The target is acylphosphatase, with the sequence: MSEEKRVKLVIFGIVQGVFYRTSAIKEAKMLTIVGWIKNRSDSSVECIAEGTRSNLEKFISWCKNGPPHAKVERIDVEWLEPTNEFTNFEIKYY

The starting binder is a nanobody, numbered sequentially along its chain: DVQLQASGGGSVQAGGSLRLSCVASQNLGSDWGLGWYRQVPGSQRERVALIAEYGTLYAGSVEGRFTISRDNAKNSIYLQMNNLKPEDSAVYYCRASLSRSYWGQGTQVTVSS

Folding the sequences together gives this model.
């Protein structure tokens, strides 16, 4: 399906310092997803992603596993209306 | 700063076609995000199409009818709009984004039934 959607993800576990964000960028770009991903001060990873519903579902599925050294314990998923503000997918540092 | 000049709007009957053009004041590399947006009075600006470095996205309401493209030699971004509907009537804006976003001035599209 081509309809664009937005999702907010908060990813808990051993997910910082394991190349999670850089791996997520590669996956997002293969799925034509725009948005951002950042480390939170509580050791979780937060992501805002926009793309087709089907590709967002694939991205969420990838996020449940992450890169080899990540240990994902929980993902909070919130589906939202797209804002269409993004043109790229990048790491946010604050 | 990048300047964007949008053109190609006009009036057309439903089922018709228009091609919008947006000329940039400088080269736009492959790493630029290039897009077309539209807005009717009283509504939020909506993205119609995007060329990202790694793929192209369309709004569901225009998929199969609209095509975004670029011509790097002419520093230009295009929106081919086919099978136009009255719901497509809006002011259309081009956008080019890298570290910052730059916007064209808008061009009116009016589709009559």
């Amino acid at each position: 399906m081509s309809e664009e959607k937005r999702v907010k993800l908060v990813i808990f576990g051993i997910v910082q310092g394991v190349f999670y964000r850089t791996s997520a960028i590669k996956e997002a770009k293969m799925l034509t997803i725009v948005g951002w991903i950042k480390n939170r001060s509580d050791s979780s990873v937060e992501c805002i992603a926009e793309g087709t519903r089907s590709n967002l579902e694939k991205f969420i599925s990838w996020c449940k596993n992450g890169p080899p050294h990540a240990k994902v314990e929980r993902i909070d998923v919130e589906w939202l209306e797209p804002t269409n503000e993004f043109t790229n997918f990048e790491i946010k540092y604050y | 700063d990048v300047q964007l000049q949008a053109s190609g709007g006009g009036s057309v009957q439903a089922g018709g076609s228009l091609r919008l053009s947006c000329v940039a004041s400088q080269n736009l590399g492959s790493d630029w995000g290039l897009g077309w947006y539209r807005q009717v009075p009283g509504s939020q600006r909506e993205r119609v199409a995007l060329i990202a470095e790694y793929g192209t996205l369309y709004a569901g309401s225009v998929e199969g009818r609209f095509t975004i493209s670029r011509d790097n030699a002419k520093n230009s971004i295009y929106l081919q709009m086919n099978n136009l509907k009255p719901e497509d009537s809006a002011v259309y804006y081009c956008r080019a984004s890298l570290s910052r976003s730059y916007w064209g001035q808008g061009t009116q599209v009016t589709v009559s039934s």

Nothing here is measured experimentally; all structures and all effects on binding are computed predictions.

## Trial 1

Introducing L57M, S97G and R100D into the binder is predicted to weaken binding. M57 rests on target T32 and V34 as the leucine does, and binder position 100 has no lasting contact in either form. G97 gives up the serine's packing on target T87, while its backbone and that of L98 gain hydrogen bonds to target N88. Binder R47 loses its backbone hydrogen bond to target N84. The new bonds apparently do not offset the losses, and the starting sequence remains the working design.

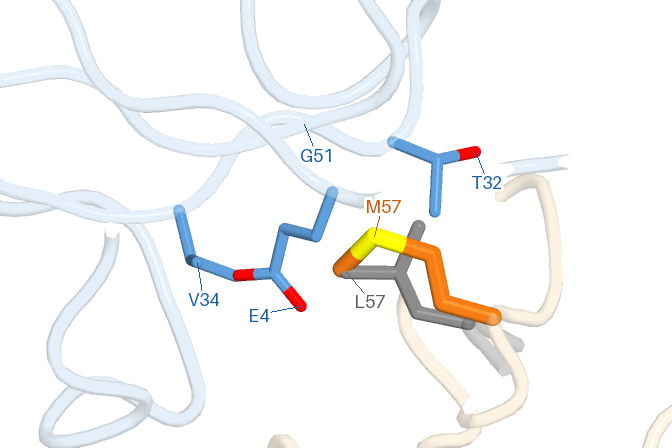
Binder L57M beside target E4, T32, V34 and G51, with the old side chain gray, the new one orange and target residues blue. Here and below, any dashes link polar atoms that lie close in one sampled model; the text follows the consensus of the predictions, so the two can differ.

## Trial 2

The sequence containing L34V, L98G and S99Y is expected to bind much more loosely, and it has no reliable bound structure. None of the three original residues touches the target steadily, so direct contacts do not explain the result. The mutations may instead alter the shape of CDR1 or CDR3. They are discarded.

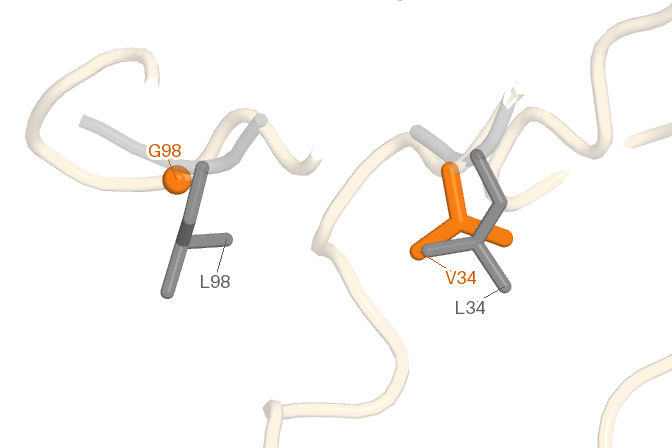
Binder L34V and L98G, with no target residue near enough to be drawn.

## Trial 3

When G33D, Y54H and L57R are applied, binding should weaken sharply. In the working design, Y54 lies against target K29 and T32 and hydrogen-bonds to the backbone of I33 and F89. Binder L57 covers target T32 and V34, and binder G33 grazes target T87. The variant cannot be placed with confidence and is dropped. Histidine may fall short of the tyrosine's hydrogen-bond partners, and arginine brings charge to a partly nonpolar patch.

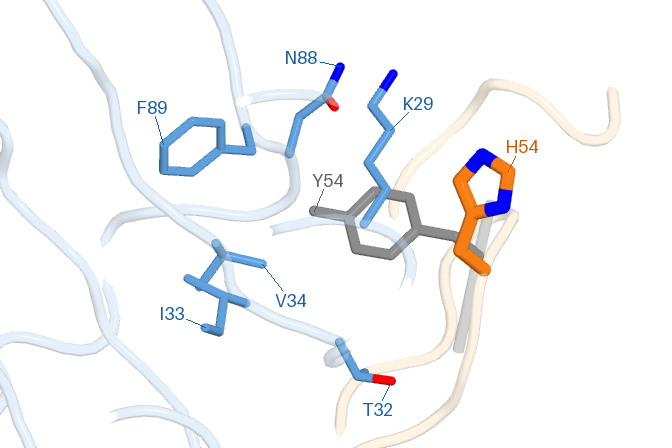
Binder Y54H, overlaid on the working design's pose, with target K29, T32, I33, V34, N88 and F89.

## Trial 4

The complex with the L50F, L57V and S97N variant is modelled as far weaker than that of the working design, which is retained. All three original side chains pack against the target: L50 and S97 on its T87, and L57 on its T32 and V34. No dependable arrangement emerges for the variant. Reshaping both patches together may spoil the fit, but no single mutation can be blamed.

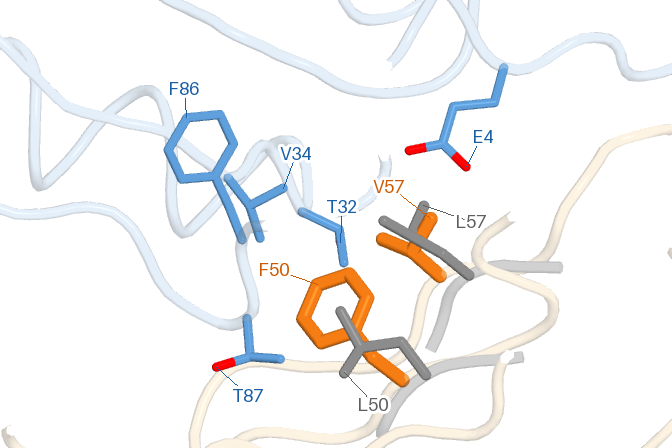
Binder L50F and L57V with target E4, T32, V34, F86 and T87.

## Trial 5

Together, L57A, R95Q and S97Q are predicted to disfavor complex formation strongly, and are not kept. The variant's position on the target is uncertain, so only the old contacts offer clues. Alanine is probably too short to replace leucine on target T32 and V34. The glutamines may preserve neither R95's hydrogen bond to the backbone of target E85 nor S97's fit against target T87.

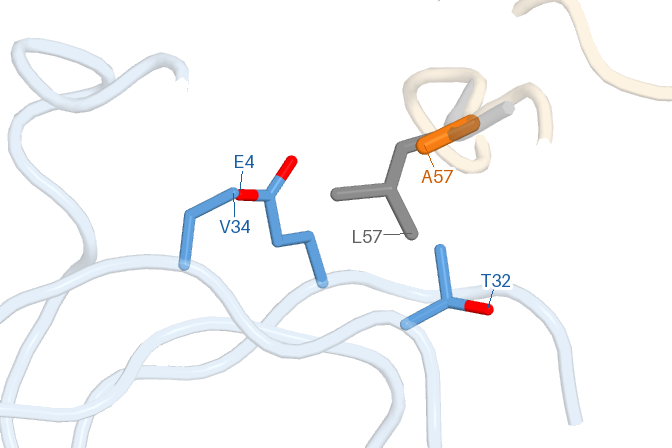
Binder L57A, overlaid on the working design's pose, with target E4, T32 and V34.

## Trial 6

For the Y54W, L57V and S97I variant, computed binding strength shrinks greatly, and no credible complex is found. Tryptophan is aromatic but bulkier than Y54 and lacks its hydroxyl, which may cost the hydrogen bonds to the target backbone at I33 and F89. Valine shortens the reach toward target T32 and V34, while isoleucine adds bulk beside target T87. The working design is unchanged.

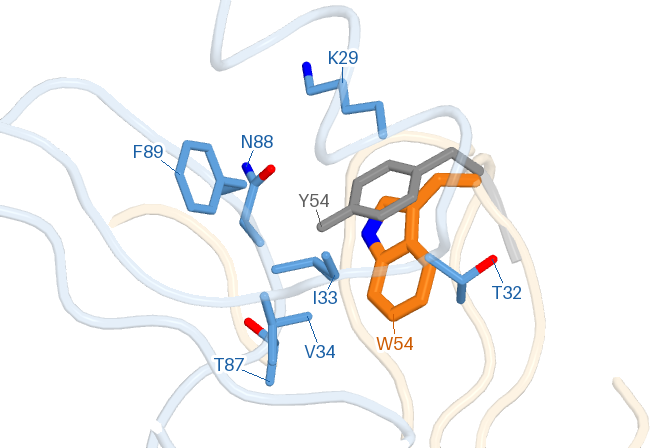
Binder Y54W, overlaid on the working design's pose, with target residues including K29, T32, I33 and F89.

## Trial 7

Introducing L28I, G33N and S97V is predicted to strengthen binding. Where G33 only brushes target T87, N33 packs against it and hydrogen-bonds to its backbone. V97 extends the serine's packing on target T87 to N88, while binder position 28 stays out of steady contact.

Other contacts shift too. Binder E53 gains a salt bridge with target K29, and binder Y37 moves its hydrogen bond from the target's N84 backbone to T87. Binder R47 now bonds to target N84 backbone to backbone, and binder Y54 stops packing on target T32. A closer fit around T87 plausibly contributes to the gain, although no mutation is tested alone. All three enter the working design.

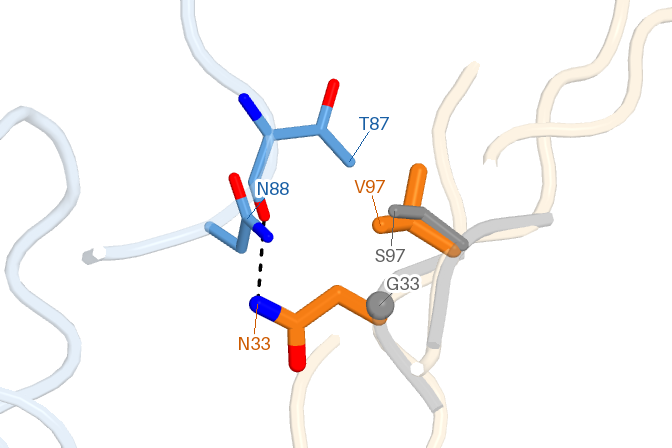
Binder S97V and G33N with target T87 and N88, the old binder overlaid on the new pose.

## Trial 8

The sequence containing L50D, E53Y and G55L is expected to bind far more loosely than the new working design. It has no trustworthy placement and is set aside. Aspartate would put a charge where L50 packs on target T87, and tyrosine cannot keep E53's salt bridge to target K29. G55 hydrogen-bonds to target T32 through its backbone, in a geometry that leucine may not tolerate.

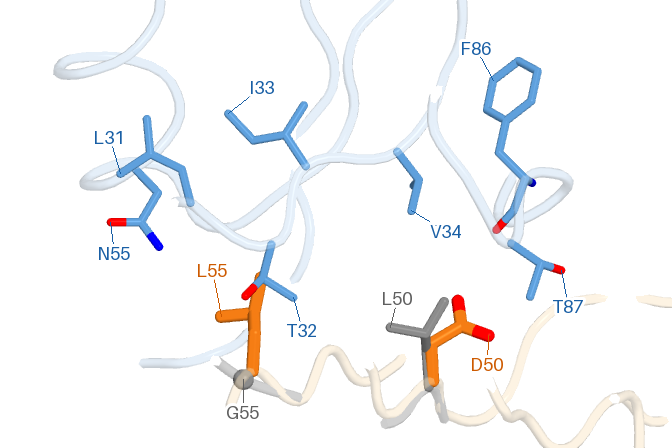
Binder L50D and G55L, overlaid on the working design's pose, with target residues including T32, V34, F86 and T87.

## Trial 9

With L50A, Y54M and L57H applied, the hold on the target should weaken greatly. In the working design, L50 meets target T87, Y54 lies on target K29 and M30, and L57 sits against target E4, T32 and G51. The mutations shrink one leucine, make the other position more polar and remove the tyrosine ring. Lost packing may be why no bound arrangement is well defined. None is carried forward.

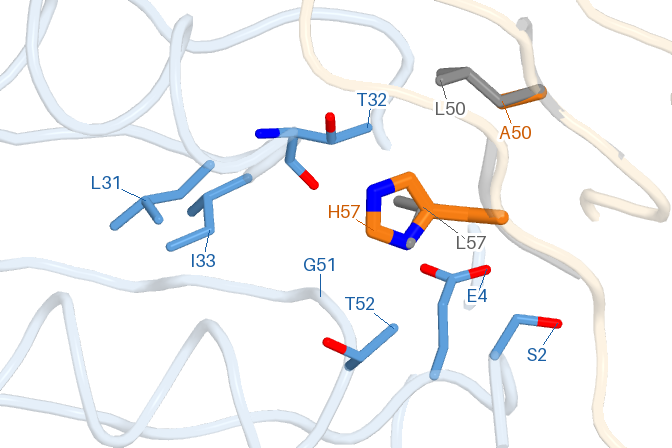
Binder L57H and L50A, overlaid on the working design's pose, with target residues including E4, T32 and G51.

## Trial 10

The D31L, L50N and Y58N variant is modelled to bind much less tightly than the working design, and is rejected. Its contacts cannot be assigned reliably. D31 only skims target K29, so the other mutations are likelier causes. Asparagine offers less nonpolar surface than L50 presents to target T87 or Y58 to target S2. Removing the ring might also unsettle the main-chain hydrogen bond between binder position 58 and target E4.

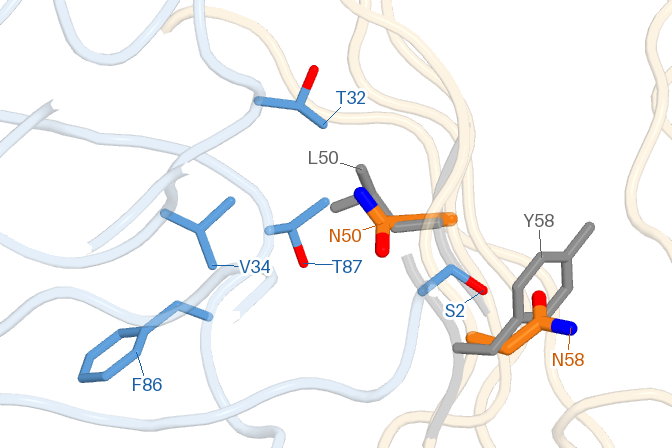
Binder L50N and Y58N, overlaid on the working design's pose, with target S2, T32, V34, F86 and T87.

## Trial 11

The combination of L50R, L57G and R95F is predicted to disfavor complex formation heavily, leaving the binding mode unresolved. Target T87 would face a long, charged side chain in place of binder L50, and phenylalanine cannot supply the hydrogen bond it receives from binder R95. Glycine removes the side chain that rests on target E4, T32 and G51. Any of these could contribute, and the working design stands.

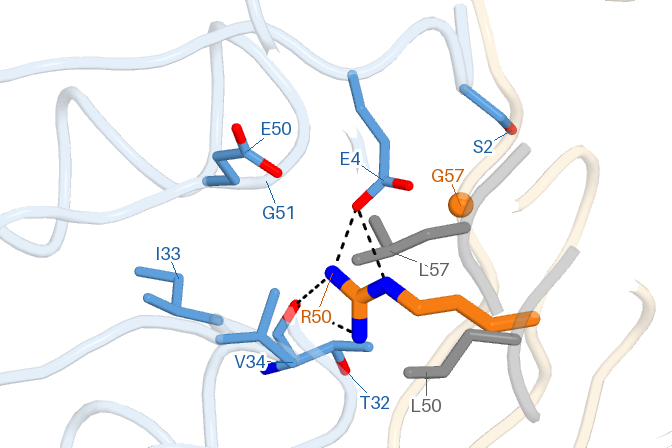
Binder L50R and L57G with target residues including E4, T32, V34 and G51.

## Trial 12

For the L50I, Y54D and V97P variant, predicted affinity falls steeply, with no convincing bound structure. Aspartate might seem a partner for target K29, but it lacks the ring that Y54 lays across K29 and M30. Proline constrains the backbone where V97 meets target T87 and N88, and isoleucine shifts the branch point of L50 beside target T87. These possible costs cannot be separated, and the variant is dropped.

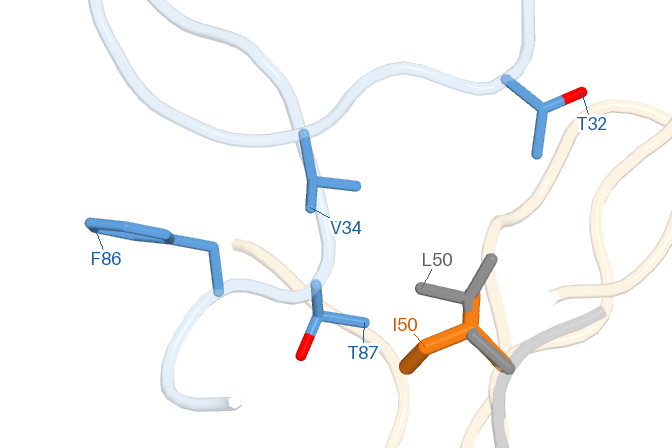
Binder L50I, overlaid on the working design's pose, with target T32, V34, F86 and T87.

## Trial 13

Placing L57R, Y58S and R95H in the binder greatly weakens computed binding. The nanobody adopts a different pose, in which R57 forms a salt bridge with target E27, S58 has no stable partner, and H95 grazes target N65 and V72. This replaces the contacts of L57 with target E4, T32 and G51, of Y58 with target S2 and E4, and of R95 with target T87. The new charge pair seems poor compensation, and the mutations are not adopted.

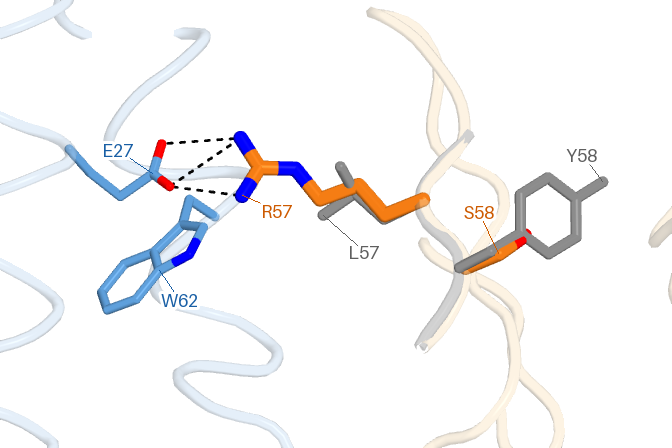
Binder L57R and Y58S with target E27 and W62, the old binder overlaid on the new pose.

## Trial 14

The sequence containing Y54D, L57F and A59P is expected to bind much more weakly, and its placement is unreliable. Y54D again removes the ring from target K29 and M30. Phenylalanine may be too large for L57's place against target E4, T32 and G51. A59 makes only glancing contact with target N84, but proline could distort the binder backbone next to Y58. The working design is kept.

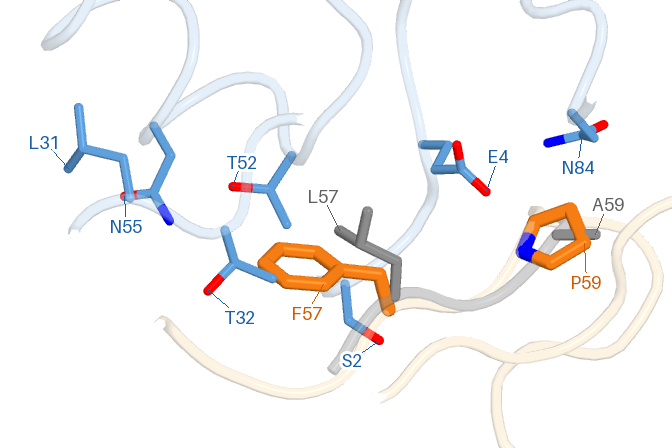
Binder L57F and A59P, overlaid on the working design's pose, with target residues including S2, E4, T32 and N84.

## Trial 15

When E53V, Y54M and G55V are applied, association with the target should weaken severely. The original CDR2 residues provide, in order, a salt bridge to target K29, packing on K29 and M30, and a backbone hydrogen bond to T32. No clear complex forms in the prediction, which suggests that hydrophobic side chains cannot stand in for this mix of charge, ring and flexible backbone. The variant is discarded.

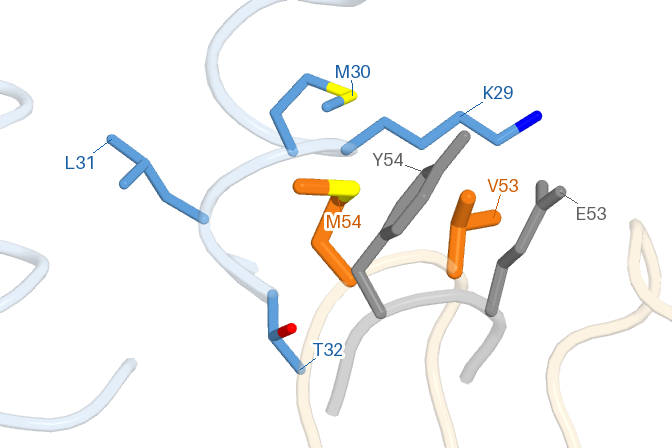
Binder Y54M and E53V, overlaid on the working design's pose, with target K29, M30, L31 and T32.

## Trial 16

The complex with the N33G, V97S and L98S variant is modelled as less tight than that of the working design. G33 loses the asparagine's hydrogen bond and packing at target T87. S97 packs on and hydrogen-bonds to T87 but no longer rests on target N88, and binder position 98 remains without a steady partner. The salt bridge from binder E53 to target K29 disappears, while binder Y37 and Y54 recover starting contacts. Since I28 is still present, the result suggests that N33, V97 or both matter, and they are retained.

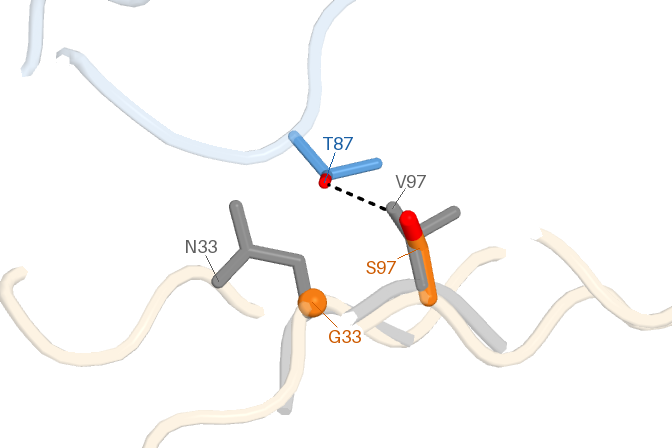
Binder V97S and N33G with target T87, the old binder overlaid on the new pose.

## Trial 17

N33A, E53W and A59N together are predicted to make complex formation far less favorable, and the variant cannot be positioned with certainty. Alanine lacks the amide with which N33 can bond to the backbone of target T87, and tryptophan replaces the charge facing target K29 with a bulky ring. These losses seem more important than the change at A59, which scarcely reaches target N84. None of the mutations is kept.

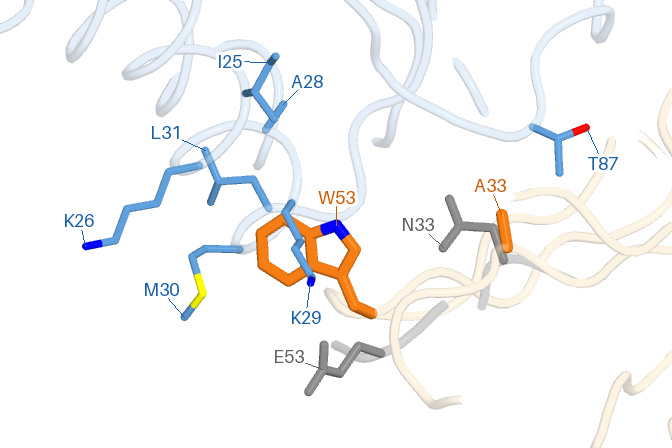
Binder E53W and N33A, overlaid on the working design's pose, with target residues including K26, K29, M30 and T87.

## Trial 18

For the I28L, N33G and V97G variant, computed binding strength declines. Binder position 28 has no steady contact either way. G33 only brushes target T87 and N88, and G97 trades the valine's packing on both for a backbone hydrogen bond to N88. Binder Y37 and R95 regain their starting bonds to the target backbone, but the backbone bonds from binder R47 to target N84 and binder G55 to target T32 are lost. As in trial 1, G97 accompanies a poorer result, consistent with side-chain packing being useful here. The working design stays.

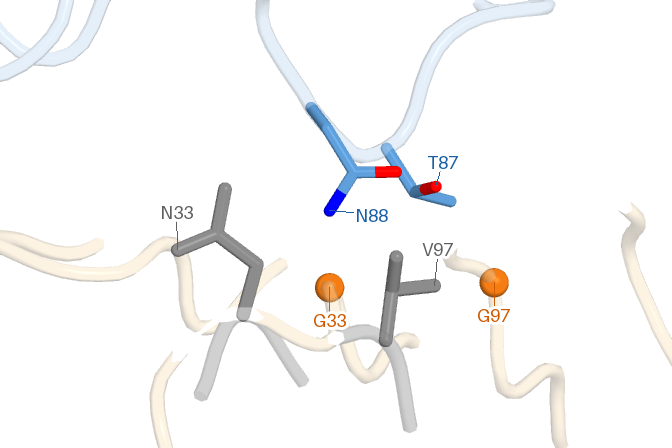
Binder V97G and N33G with target T87 and N88.

## Trial 19

Introducing S30V, L50F and R100S is predicted to strengthen binding greatly. F50 keeps the leucine's packing on target T87 and also reaches V34, whereas binder positions 30 and 100 have no steady contact before or after. The gain comes despite the loss of binder N33's packing and Y37's hydrogen bond at target T87, and of binder R47's main-chain bond to target N84.

A ring spanning V34 and T87 is the most visible explanation, though the other mutations may contribute. L50F also appears in the much poorer variant of trial 4, so its companions or the sequence background evidently matter. All three mutations are carried forward.

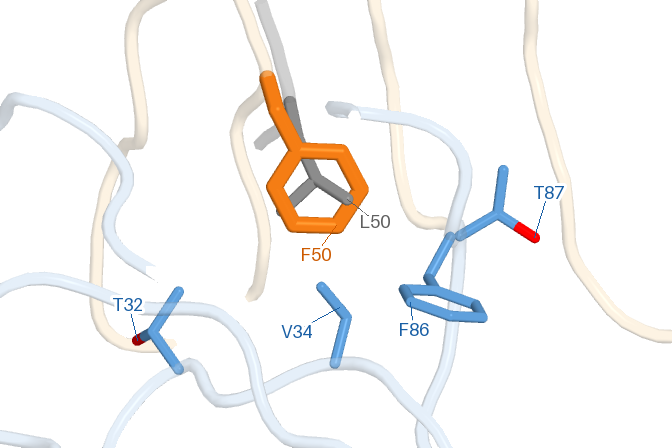
Binder L50F with target T32, V34, F86 and T87.

## The resulting design

The best design overall carries L28I, S30V, G33N, L50F, S97V and R100S. It is predicted to bind far better than the starting nanobody, with a confidently modelled interface.

Its sequence is: DVQLQASGGGSVQAGGSLRLSCVASQNIGVDWNLGWYRQVPGSQRERVAFIAEYGTLYAGSVEGRFTISRDNAKNSIYLQMNNLKPEDSAVYYCRAVLSSSYWGQGTQVTVSS

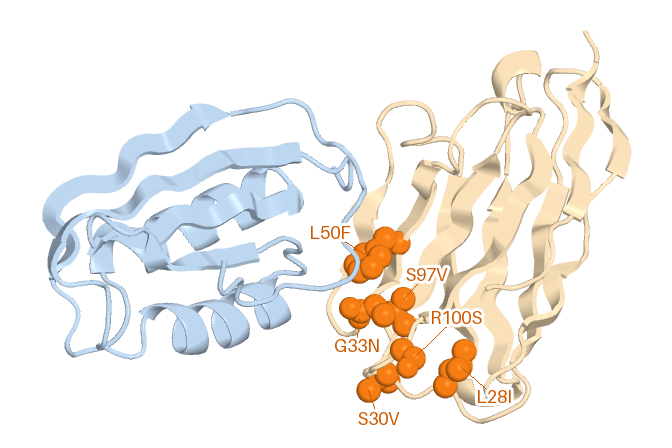
The whole final complex, with the target pale blue, the binder pale orange and side chains that differ from the start as orange spheres.

The predictions favor a binder that surrounds target T87. In the best design, this takes an aromatic F50 that also covers target V34, a polar N33 that hydrogen-bonds to the T87 backbone, and a compact, nonpolar V97. Binder R47 supports them from the framework, forming a salt bridge with target E4, packing on N84 and bonding to the F86 backbone.

Elsewhere in CDR2, the predictions favor the original residues: acidic E53 opposite target K29, aromatic Y54 on target K29 and M30, and G55 with its backbone bonded to target T32. Aliphatic L57 fits against target E4 and G51, and Y58 packs on target S2 while pairing with the backbone of S2 and E4. Binder E63 lies near the like-charged target E3, a possible liability that no trial tests.

The modelled results argue against small, polar or charged residues at binder position 50, glycine at 97, and giving up N33. Every variant that replaces E53, Y54, G55, L57, Y58 or R95 also fares worse. Because the mutations always come in groups, these preferences are inferences from combinations rather than isolated effects.